A lone tryptophan sits on a helix of the target, a DUF4296 domain-containing protein, amid a mostly helical surface of hydrophobic and charged side chains. The binder modeled against this surface is a nanobody (VHH) of 121 residues.

Target sequence: MKKYTTLFFTLLFLGIGKLEPIASTTTKATPKVINEILFVNILRDIELLNAWIANKNLPKETADIVYAQHYQAILSLYQVDQKKFEESIAFYLKHSLERATKVYEQTSIAIEALL

Starting nanobody: QVQLVESGGGLVQAGGSLRLSCAASGFTISNSFTYWYRQAPGKEREWVAAISPGDDDTRYADSVKGRFTISRDNAKNTVYLQMNSLKPEDTAVYYCNVLTLRPFRGLGDYWGQGTQVTVSA

The two are predicted to dock like this:
Amino acid sequence: MKKYTTLFFTLLFLGIGKLEPIASTTTKATPKVINEILFVNILRDIELLNAWIANKNLPKETADIVYAQHYQAILSLYQVDQKKFEESIAFYLKHSLERATKVYEQTSIAIEALL
Amino acid sequence: QVQLVESGGGLVQAGGSLRLSCAASGFTISNSFTYWYRQAPGKEREWVAAISPGDDDTRYADSVKGRFTISRDNAKNTVYLQMNSLKPEDTAVYYCNVLTLRPFRGLGDYWGQGTQVTVSA
């Protein structure tokens, strides 16, 4: 439970800052990744959840539990398991600046469309 | 389409009880997190209680633990706040808040209009 909460609180700050080529060259068990549109929808919902938590004045323990419960519900809604989501984070956000830039831009657009 | 209607507020003497209701329409409340907040005059809105979907995990602010109970009636699509041993400090407008998951439409953050609770000394 807390592991997921901690991971999500740090994901958004790390994704843009990590620039490595897809060292396509290296390894590859090519991760089975979710498609870009679905990944963007999940990031949007996580970003909205982070913003919601920040504005609800919940005690920290309650906030961590609520975040973890909502995080799991978001993944279940889109039928994505935790491992596949983590591999997708690496693929879209940590291994290519070009992909990370595109995904964050699309996520911002998706959030603005709701506002 | 989503609507939350609070009811059950009123004037009560200290030590008394009230039961607030939050009736939902346009979605299934048992699939959502439901929160009670309150706002006293001149103060920021503060969290009071929460109930989770599915497993009915309930949580309370320290100021109300042991006196307030949140519950859900899935057949009536309604969440309740039973308030016992009321104190003048509990005087506030009480708001129902629901956070829903909506496929491809983002999170829905919905609020009722509020119901006044006044506790006289």
């Amino acid at each position: 439970m807390k592991k997921y909460t901690t991971l999500f609180f740090t994901l958004l700050f790390l994704g843009i800052g990590k620039l490595e080529p897809i060292a396509s060259t290296t390894t590859k068990a090519t991760p089975k990744v979710i498609n870009e549109i679905l990944f963007v929808n999940i990031l949007r919902d996580i970003e909205l959840l982070n913003a919601w938590i920040a504005n609800k004045n919940l005690p920290k323990e309650t906030a961590d539990i609520v975040y973890a419960q909502h995080y799991q519900a978001i993944l279940s809604l889109y039928q994505v398991d935790q491992k596949k989501f983590e591999e997708s984070i690496a693929f879209y956000l940590k291994h290519s600046l070009e992909r990370a830039t595109k995904v964050y831009e699309q996520t911002s657009i998706a959030i603005e469309a709701l506002l | 389409q989503v609507q939350l209607v609070e009811s059950g507020g009123g004037l009560v003497q200290a030590g008394g009880s009230l039961r607030l209701s939050c009736a939902a329409s346009g979605f299934t409340i048992s699939n959502s997190f439901t929160y009670w907040y309150r706002q006293a005059p001149g103060k920021e809105r503060e969290w009071v209680a929460a109930i989770s979907p599915g497993d009915d995990d309930t949580r309370y602010a320290d100021s109300v633990k042991g006196r307030f109970t949140i519950s859900r009636d899935n057949a009536k699509n309604t969440v309740y706040l039973q308030m016992n041993s009321l104190k003048p400090e509990d005087t506030a407008v009480y708001y129902c808040n629901v956070l829903t998951l909506r496929p491809f439409r983002g999170l829905g953050d919905y609020w009722g209009q509020g119901t006044q609770v006044t506790v006289s000394a």

Numbering runs sequentially along each chain and follows no antibody scheme. Every structure and every effect on binding is a computed prediction, not a measurement.

## Variant 1: L101T

What is modeled first is L101T in CDR3, and it appears to impair binding relative to the starting design. The binder's Leu101 rests against Ala73 and Ile74 on a target helix. Threonine is shorter and more polar, so it probably covers this hydrophobic spot less well, though the variant yields no reliable pose to inspect. Leucine stays.

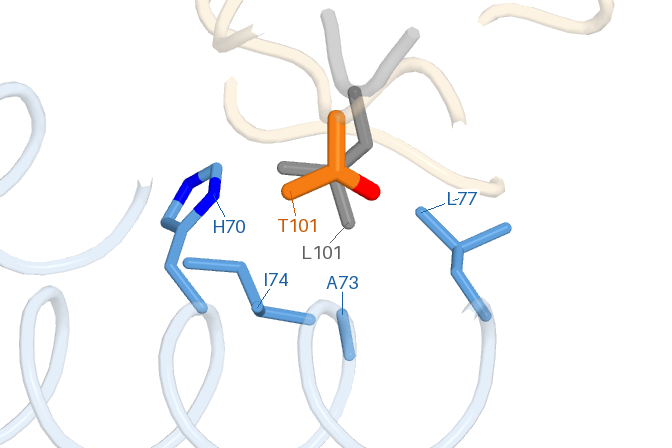
L101T near target His70, Ala73, Ile74 and Leu77, with the old side chain in gray, the new one in orange and target residues in blue. Only one of the repeated predictions is pictured each time, with dashes for its possible hydrogen bonds; the text follows the consensus of the predictions, so the two can differ.

## Variant 2: R59T

The computed binding call for R59T in CDR2 is a loss. The binder's Arg59 lies against target Ile65, and with threonine the complex cannot be placed with confidence. Arginine's long stem may provide reach that threonine lacks. The starting design remains the best so far.

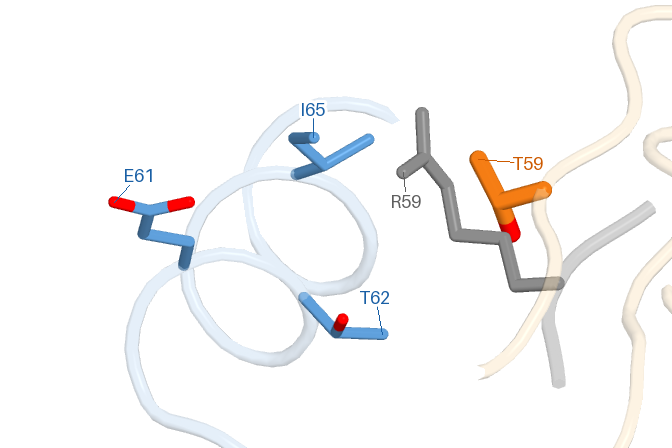
R59T beside target Glu61, Thr62 and Ile65.

## Variant 3: D57S and D109W

Under D57S in CDR2 and D109W in CDR3, predicted affinity goes down sharply. The binder's Asp57 only grazes target Ile65 and Gln69, whereas its Asp109 packs against and hydrogen-bonds to target Trp52 and forms a salt bridge with Lys56. Losing those polar bonds is the likelier cause, but no dependable pose emerges and the two mutations are not separated. Neither is kept.

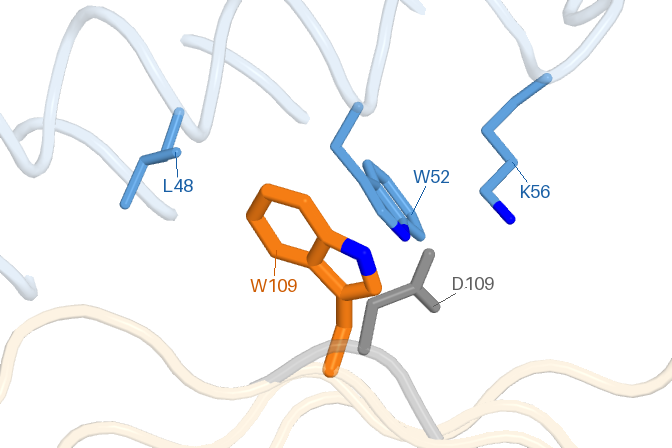
D109W with target Leu48, Trp52 and Lys56.

## Variant 4: Y35F and S52R

Introducing Y35F in CDR1 and S52R in CDR2 raises predicted affinity. The binder's Tyr35 contacts target Trp52 and Val66; without the hydroxyl, Phe35 meets Lys56, Leu58 and Val66, a largely nonpolar setting. The binder's Ser52 hardly reaches target Gln69, while the longer Arg52 lies against both Ile65 and Gln69.

Neighbors adjust too. Binder Phe33 gains target Val66, binder Pro53 gains Gln69, and binder Arg59 trades Ile65 for a salt bridge with Glu61. Binder Phe104 loses its contact with target Asn41 and its backbone hydrogen bond to Tyr78. The gain belongs to the pair, and both mutations are carried forward.

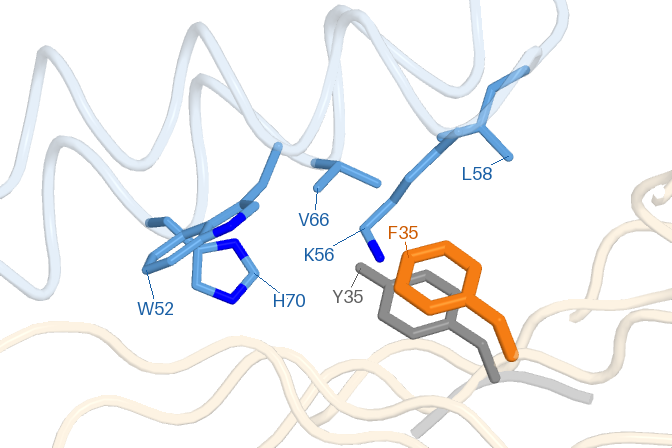
Y35F among target Trp52, Lys56, Leu58, Val66 and His70.

## Variant 5: R52M and D109M

Modeled next are R52M and D109M, which together appear to impair binding severely. Two binder charges disappear: that of Arg52, which lies on target Ile65 and Gln69, and that of Asp109, which touches target Trp52 and pairs with Lys56. Methionine can pack but cannot form a salt bridge, which may matter, although there is no trustworthy pose to check. Both are dropped.

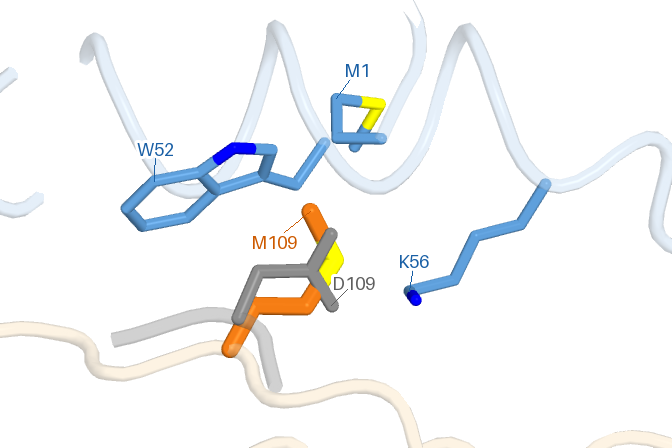
D109M, overlaid on the earlier design's pose, with target Met1, Trp52 and Lys56.

## Variant 6: F35H and P53Q

The computed call for F35H in CDR1 with P53Q in CDR2 is a large loss, with no settled pose. Histidine puts a polar ring where the binder's Phe35 meets target Lys56, Leu58 and Val66. Glutamine replaces a proline that touches target Gln69 and may stiffen CDR2. Either change could be responsible, and neither is retained.

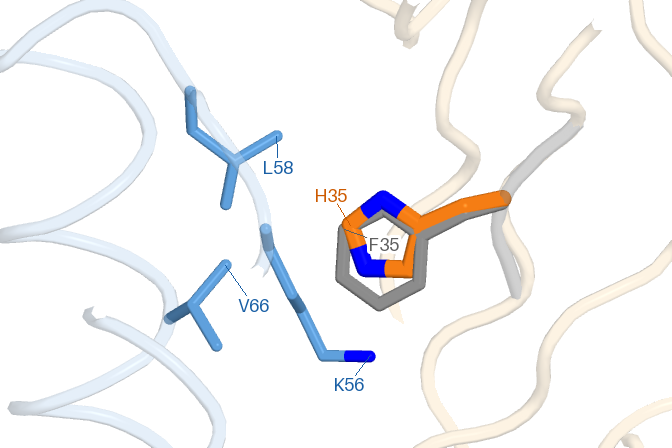
F35H, overlaid on the earlier design's pose, with target Lys56, Leu58 and Val66.

## Variant 7: F35Y

Under the reversion F35Y, expected affinity falls steeply, and the binder's placement becomes uncertain. The only addition is a hydroxyl on the ring facing target Lys56, Leu58 and Val66. Because the starting design accommodates tyrosine, the penalty seems to depend on context: with Arg52 in the binder, the interface may leave that hydroxyl no room. Phe35 stays.

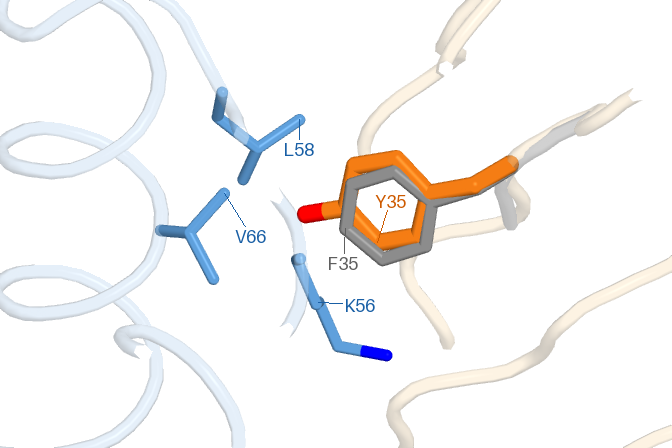
F35Y, superposed on the earlier design's pose, beside target Lys56, Leu58 and Val66.

## Variant 8: D109M

Introducing D109M alone greatly lowers predicted affinity and leaves no reliable pose. This mutation is therefore damaging even without R52M. Methionine could plausibly lie against target Trp52 as aspartate does, so the missing feature is probably the small, charged carboxylate that pairs with target Lys56. The binder keeps Asp109.

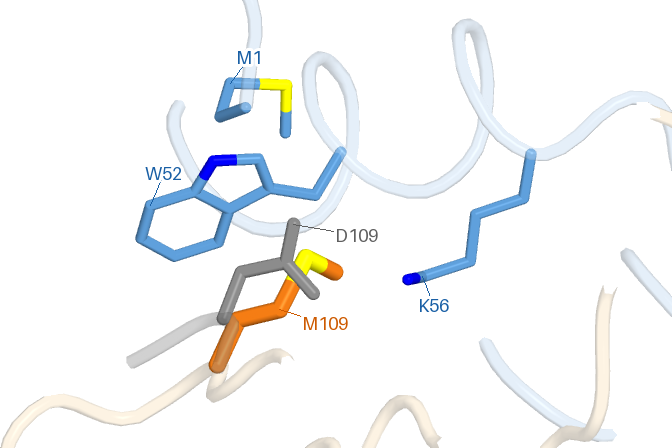
D109M, superposed on the earlier design's pose, near target Met1, Trp52 and Lys56.

## Variant 9: T100I

The mutation modeled here is T100I in CDR3, and it appears to enhance binding. Neither side chain makes lasting contact with the target, so direct contacts do not explain the gain. The binder's Phe104 does recover its backbone hydrogen bond to target Tyr78, which suggests an effect on loop shape. Ile100 joins the best design so far.

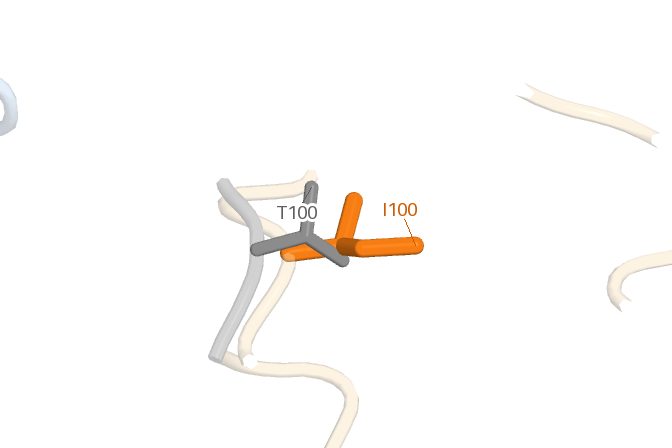
T100I, with no target residue near enough to be drawn.

## Variant 10: P103K

The computed binding call for P103K in CDR3 is a gain. Proline touches only target Leu77, while lysine lies against both Leu77 and Tyr78, and binder Leu107 picks up target Asp45. Lysine's long carbon chain can cover hydrophobic surface while its charged tip stays in water, and removing proline may also let the loop settle. Lys103 is carried forward.

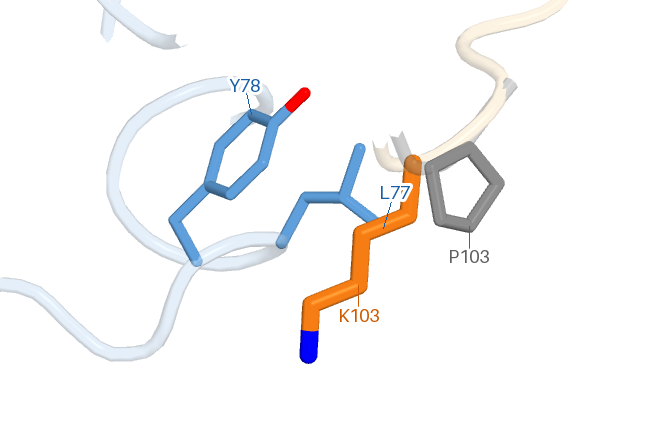
P103K against target Leu77 and Tyr78.

## Variant 11: F33I and R105K

Under F33I in CDR1 and R105K in CDR3, predicted affinity holds about steady. Isoleucine preserves phenylalanine's contacts with target Val66, Gln69 and His70, and lysine, like arginine, merely brushes target Arg44 and Leu114. Binder Pro53 slips off target Gln69 at no evident cost. The best design so far is unchanged.

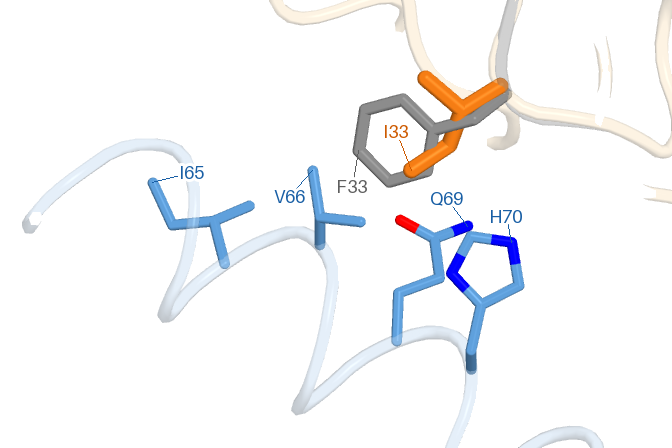
F33I with target Ile65, Val66, Gln69 and His70.

## Variant 12: F33I

Introducing F33I by itself keeps modeled affinity roughly level. Target Val66, Gln69 and His70 remain covered, and binder Pro53 again loses Gln69. Hydrophobic bulk seems to suffice at this position, with or without an aromatic ring. With nothing gained, Phe33 stays.

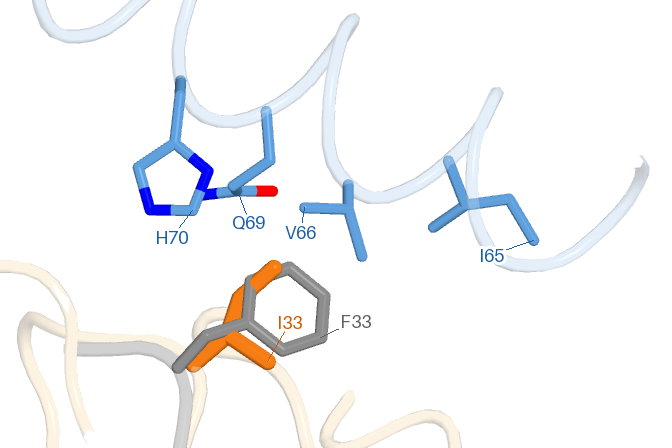
F33I facing target Ile65, Val66, Gln69 and His70.

## Variant 13: R105K

Modeled alone, R105K appears to leave binding essentially unaffected. Both side chains are positive, and both only skim target Arg44 and Leu114. The two single mutations thus suggest that their combination hides no offsetting gain and loss. The binder retains Arg105.

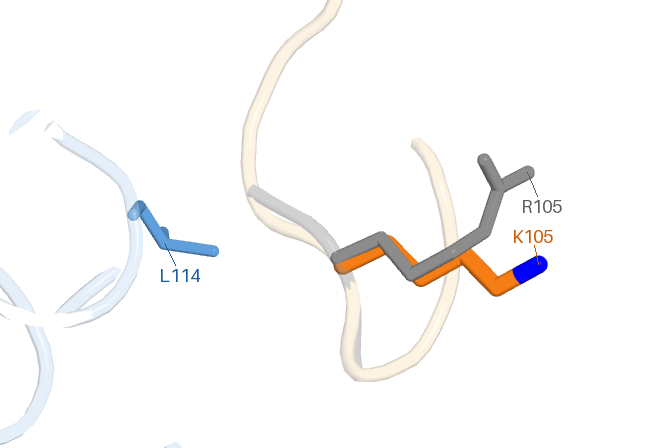
R105K near target Leu114.

## Variant 14: R52S and K103P

The computed call for the two reversions R52S and K103P is a large loss. The binder's Ser52 gives up target Ile65 and scarcely reaches Gln69, while its Pro103 holds target Leu77 but not Tyr78. Binder Pro53 and Leu107 also lose target Gln69 and Asp45, respectively. Thinner packing in both loops probably explains the result, in unknown shares. Arg52 and Lys103 stay.

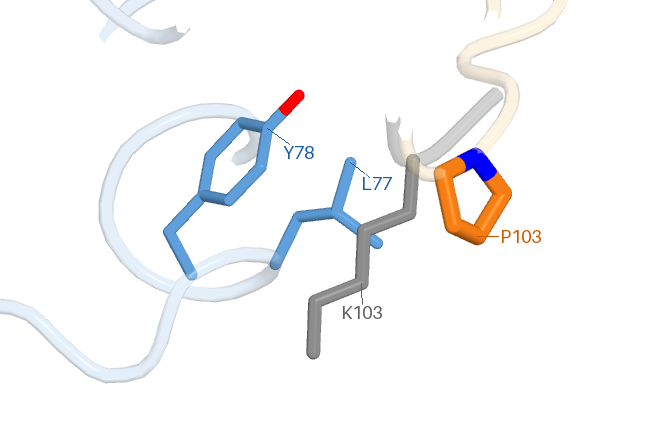
K103P beside target Leu77 and Tyr78.

## Variant 15: G106D

Under G106D in CDR3, predicted affinity drops sharply. Glycine sits lightly against target Arg44, Asp45, Leu48 and Leu114, whereas aspartate finds no stable partner. Binder Leu101 gains target His70, but binder Tyr37 and Leu107 lose their packing against Lys56 and Asp45, respectively. Repulsion from target Asp45, or a loop shape that needs glycine, could be the cause. The mutation is discarded.

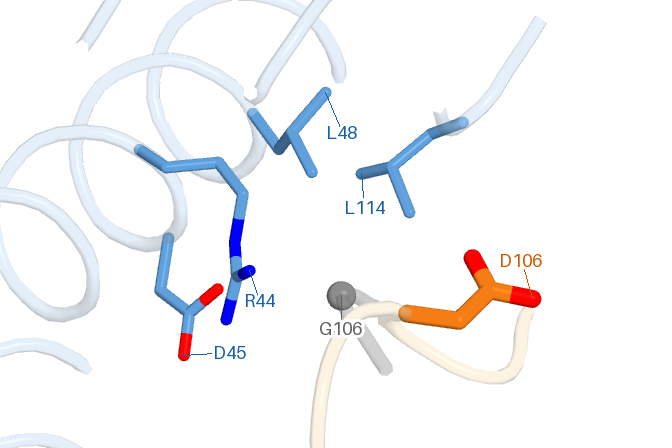
G106D among target Arg44, Asp45, Leu48 and Leu114.

## Variant 16: R52K and G106V

Introducing R52K and G106V strongly lowers expected affinity. Lysine keeps arginine's charge, yet loses target Ile65 and only grazes Gln69. Valine settles against target Leu114 and binder Phe33 gains Ile65, but CDR3 loosens elsewhere: Phe104 loses target Asn41 and its hydrogen bond to Tyr78, and Leu107 loses target Asp45. This fits a need for glycine, though R52K may contribute. Neither is kept.

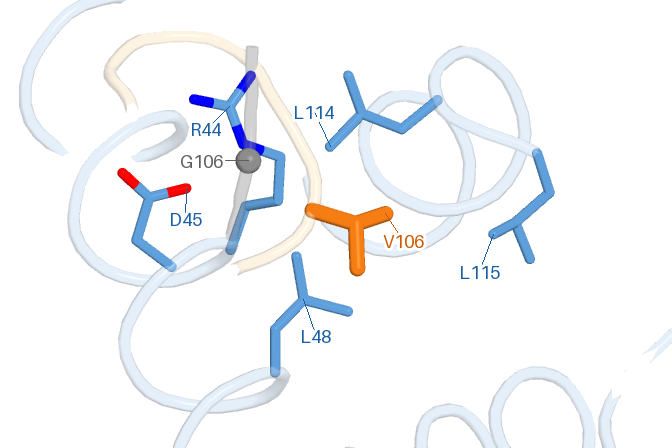
G106V with target Arg44, Asp45, Leu48, Leu114 and Leu115.

## Variant 17: L107F

What is modeled in this case is L107F in CDR3, and it appears to impair binding. Leucine fits against target Asp45, Leu48 and Leu49. Phenylalanine keeps Leu49 but shifts to target Trp52, His70 and Ile74, while binder Leu101 gains Leu77. The new contacts apparently do not make up for leaving Asp45 and Leu48, so leucine stays.

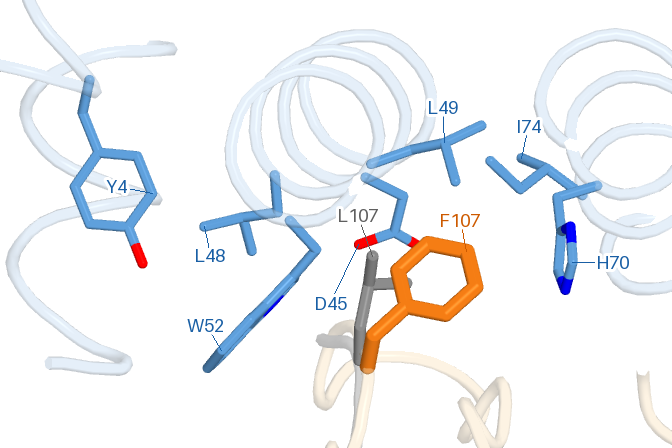
L107F amid target Tyr4, Asp45, Leu48, Leu49, Trp52, His70 and Ile74.

## Variant 18: L101Y

The computed binding call for L101Y is a large loss. Where leucine covers target Ala73 and Ile74, tyrosine reaches Asp45, Ile74, Leu77 and Tyr78, hydrogen-bonding to Asp45 and Tyr78. Meanwhile binder Leu107 exchanges target Asp45 and Leu48 for Trp52, and binder Phe33 exchanges target His70 for Ile65. The large ring seems to win its contacts by displacing its neighbors, and it is not adopted.

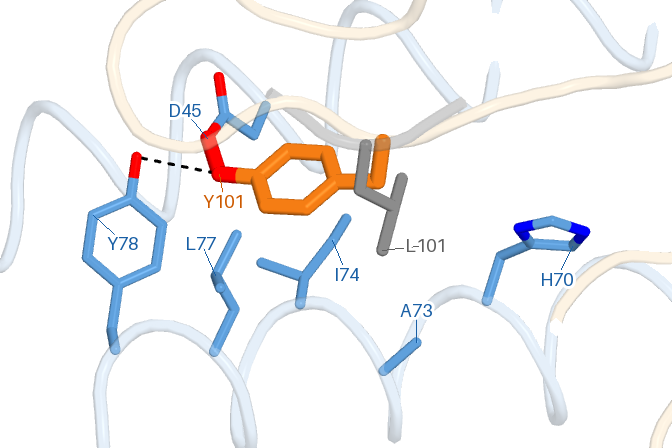
L101Y among target Asp45, His70, Ala73, Ile74, Leu77 and Tyr78.

## The resulting design

The best design overall carries Y35F, S52R, T100I and P103K. It has a confidently modeled interface and is predicted to bind far better than the starting nanobody.

Final sequence: QVQLVESGGGLVQAGGSLRLSCAASGFTISNSFTFWYRQAPGKEREWVAAIRPGDDDTRYADSVKGRFTISRDNAKNTVYLQMNSLKPEDTAVYYCNVLILRKFRGLGDYWGQGTQVTVSA

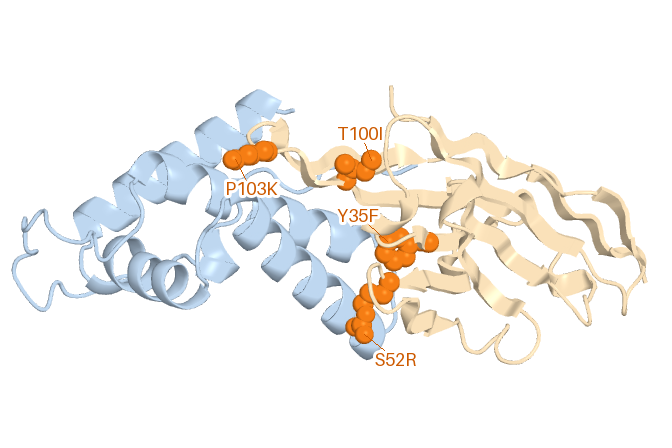
The whole final complex, with the target in pale blue, the binder in pale orange and the side chains that differ from the start as orange spheres.

## What this target wants

The predictions favor a CDR3 with closely fitted hydrophobic side chains: Leu99 on target Trp52 and His70, Leu101 on target Ala73 and Ile74, and Leu107 on target Asp45, Leu48 and Leu49. Binder Lys103 and Phe104 cover the area around target Tyr78, while Ile100 and Gly106 probably support the loop's shape. Aspartate is favored at binder position 109. In the final model it hydrogen-bonds to target Trp52, while its earlier partner Lys56 bonds to binder Asn97 and, through the backbone, Tyr37.

Elsewhere, the models favor binder Phe35 together with Arg52, a nonpolar ring near target Val66 and a long side chain across Ile65 and Gln69. Framework Trp47 covers target Leu58, Pro59 and Thr62, and binder Arg59 pairs with target Glu61. Binder positions 33 and 105 tolerate isoleucine and lysine, respectively.

The predictions argue against a polar ring at binder position 35 alongside Arg52, threonine at 59 or 101, hydrophobic replacements for Asp109, and a side chain at 106. They also disfavor aromatic rings at 101 and 107, even when those rings touch more of the target.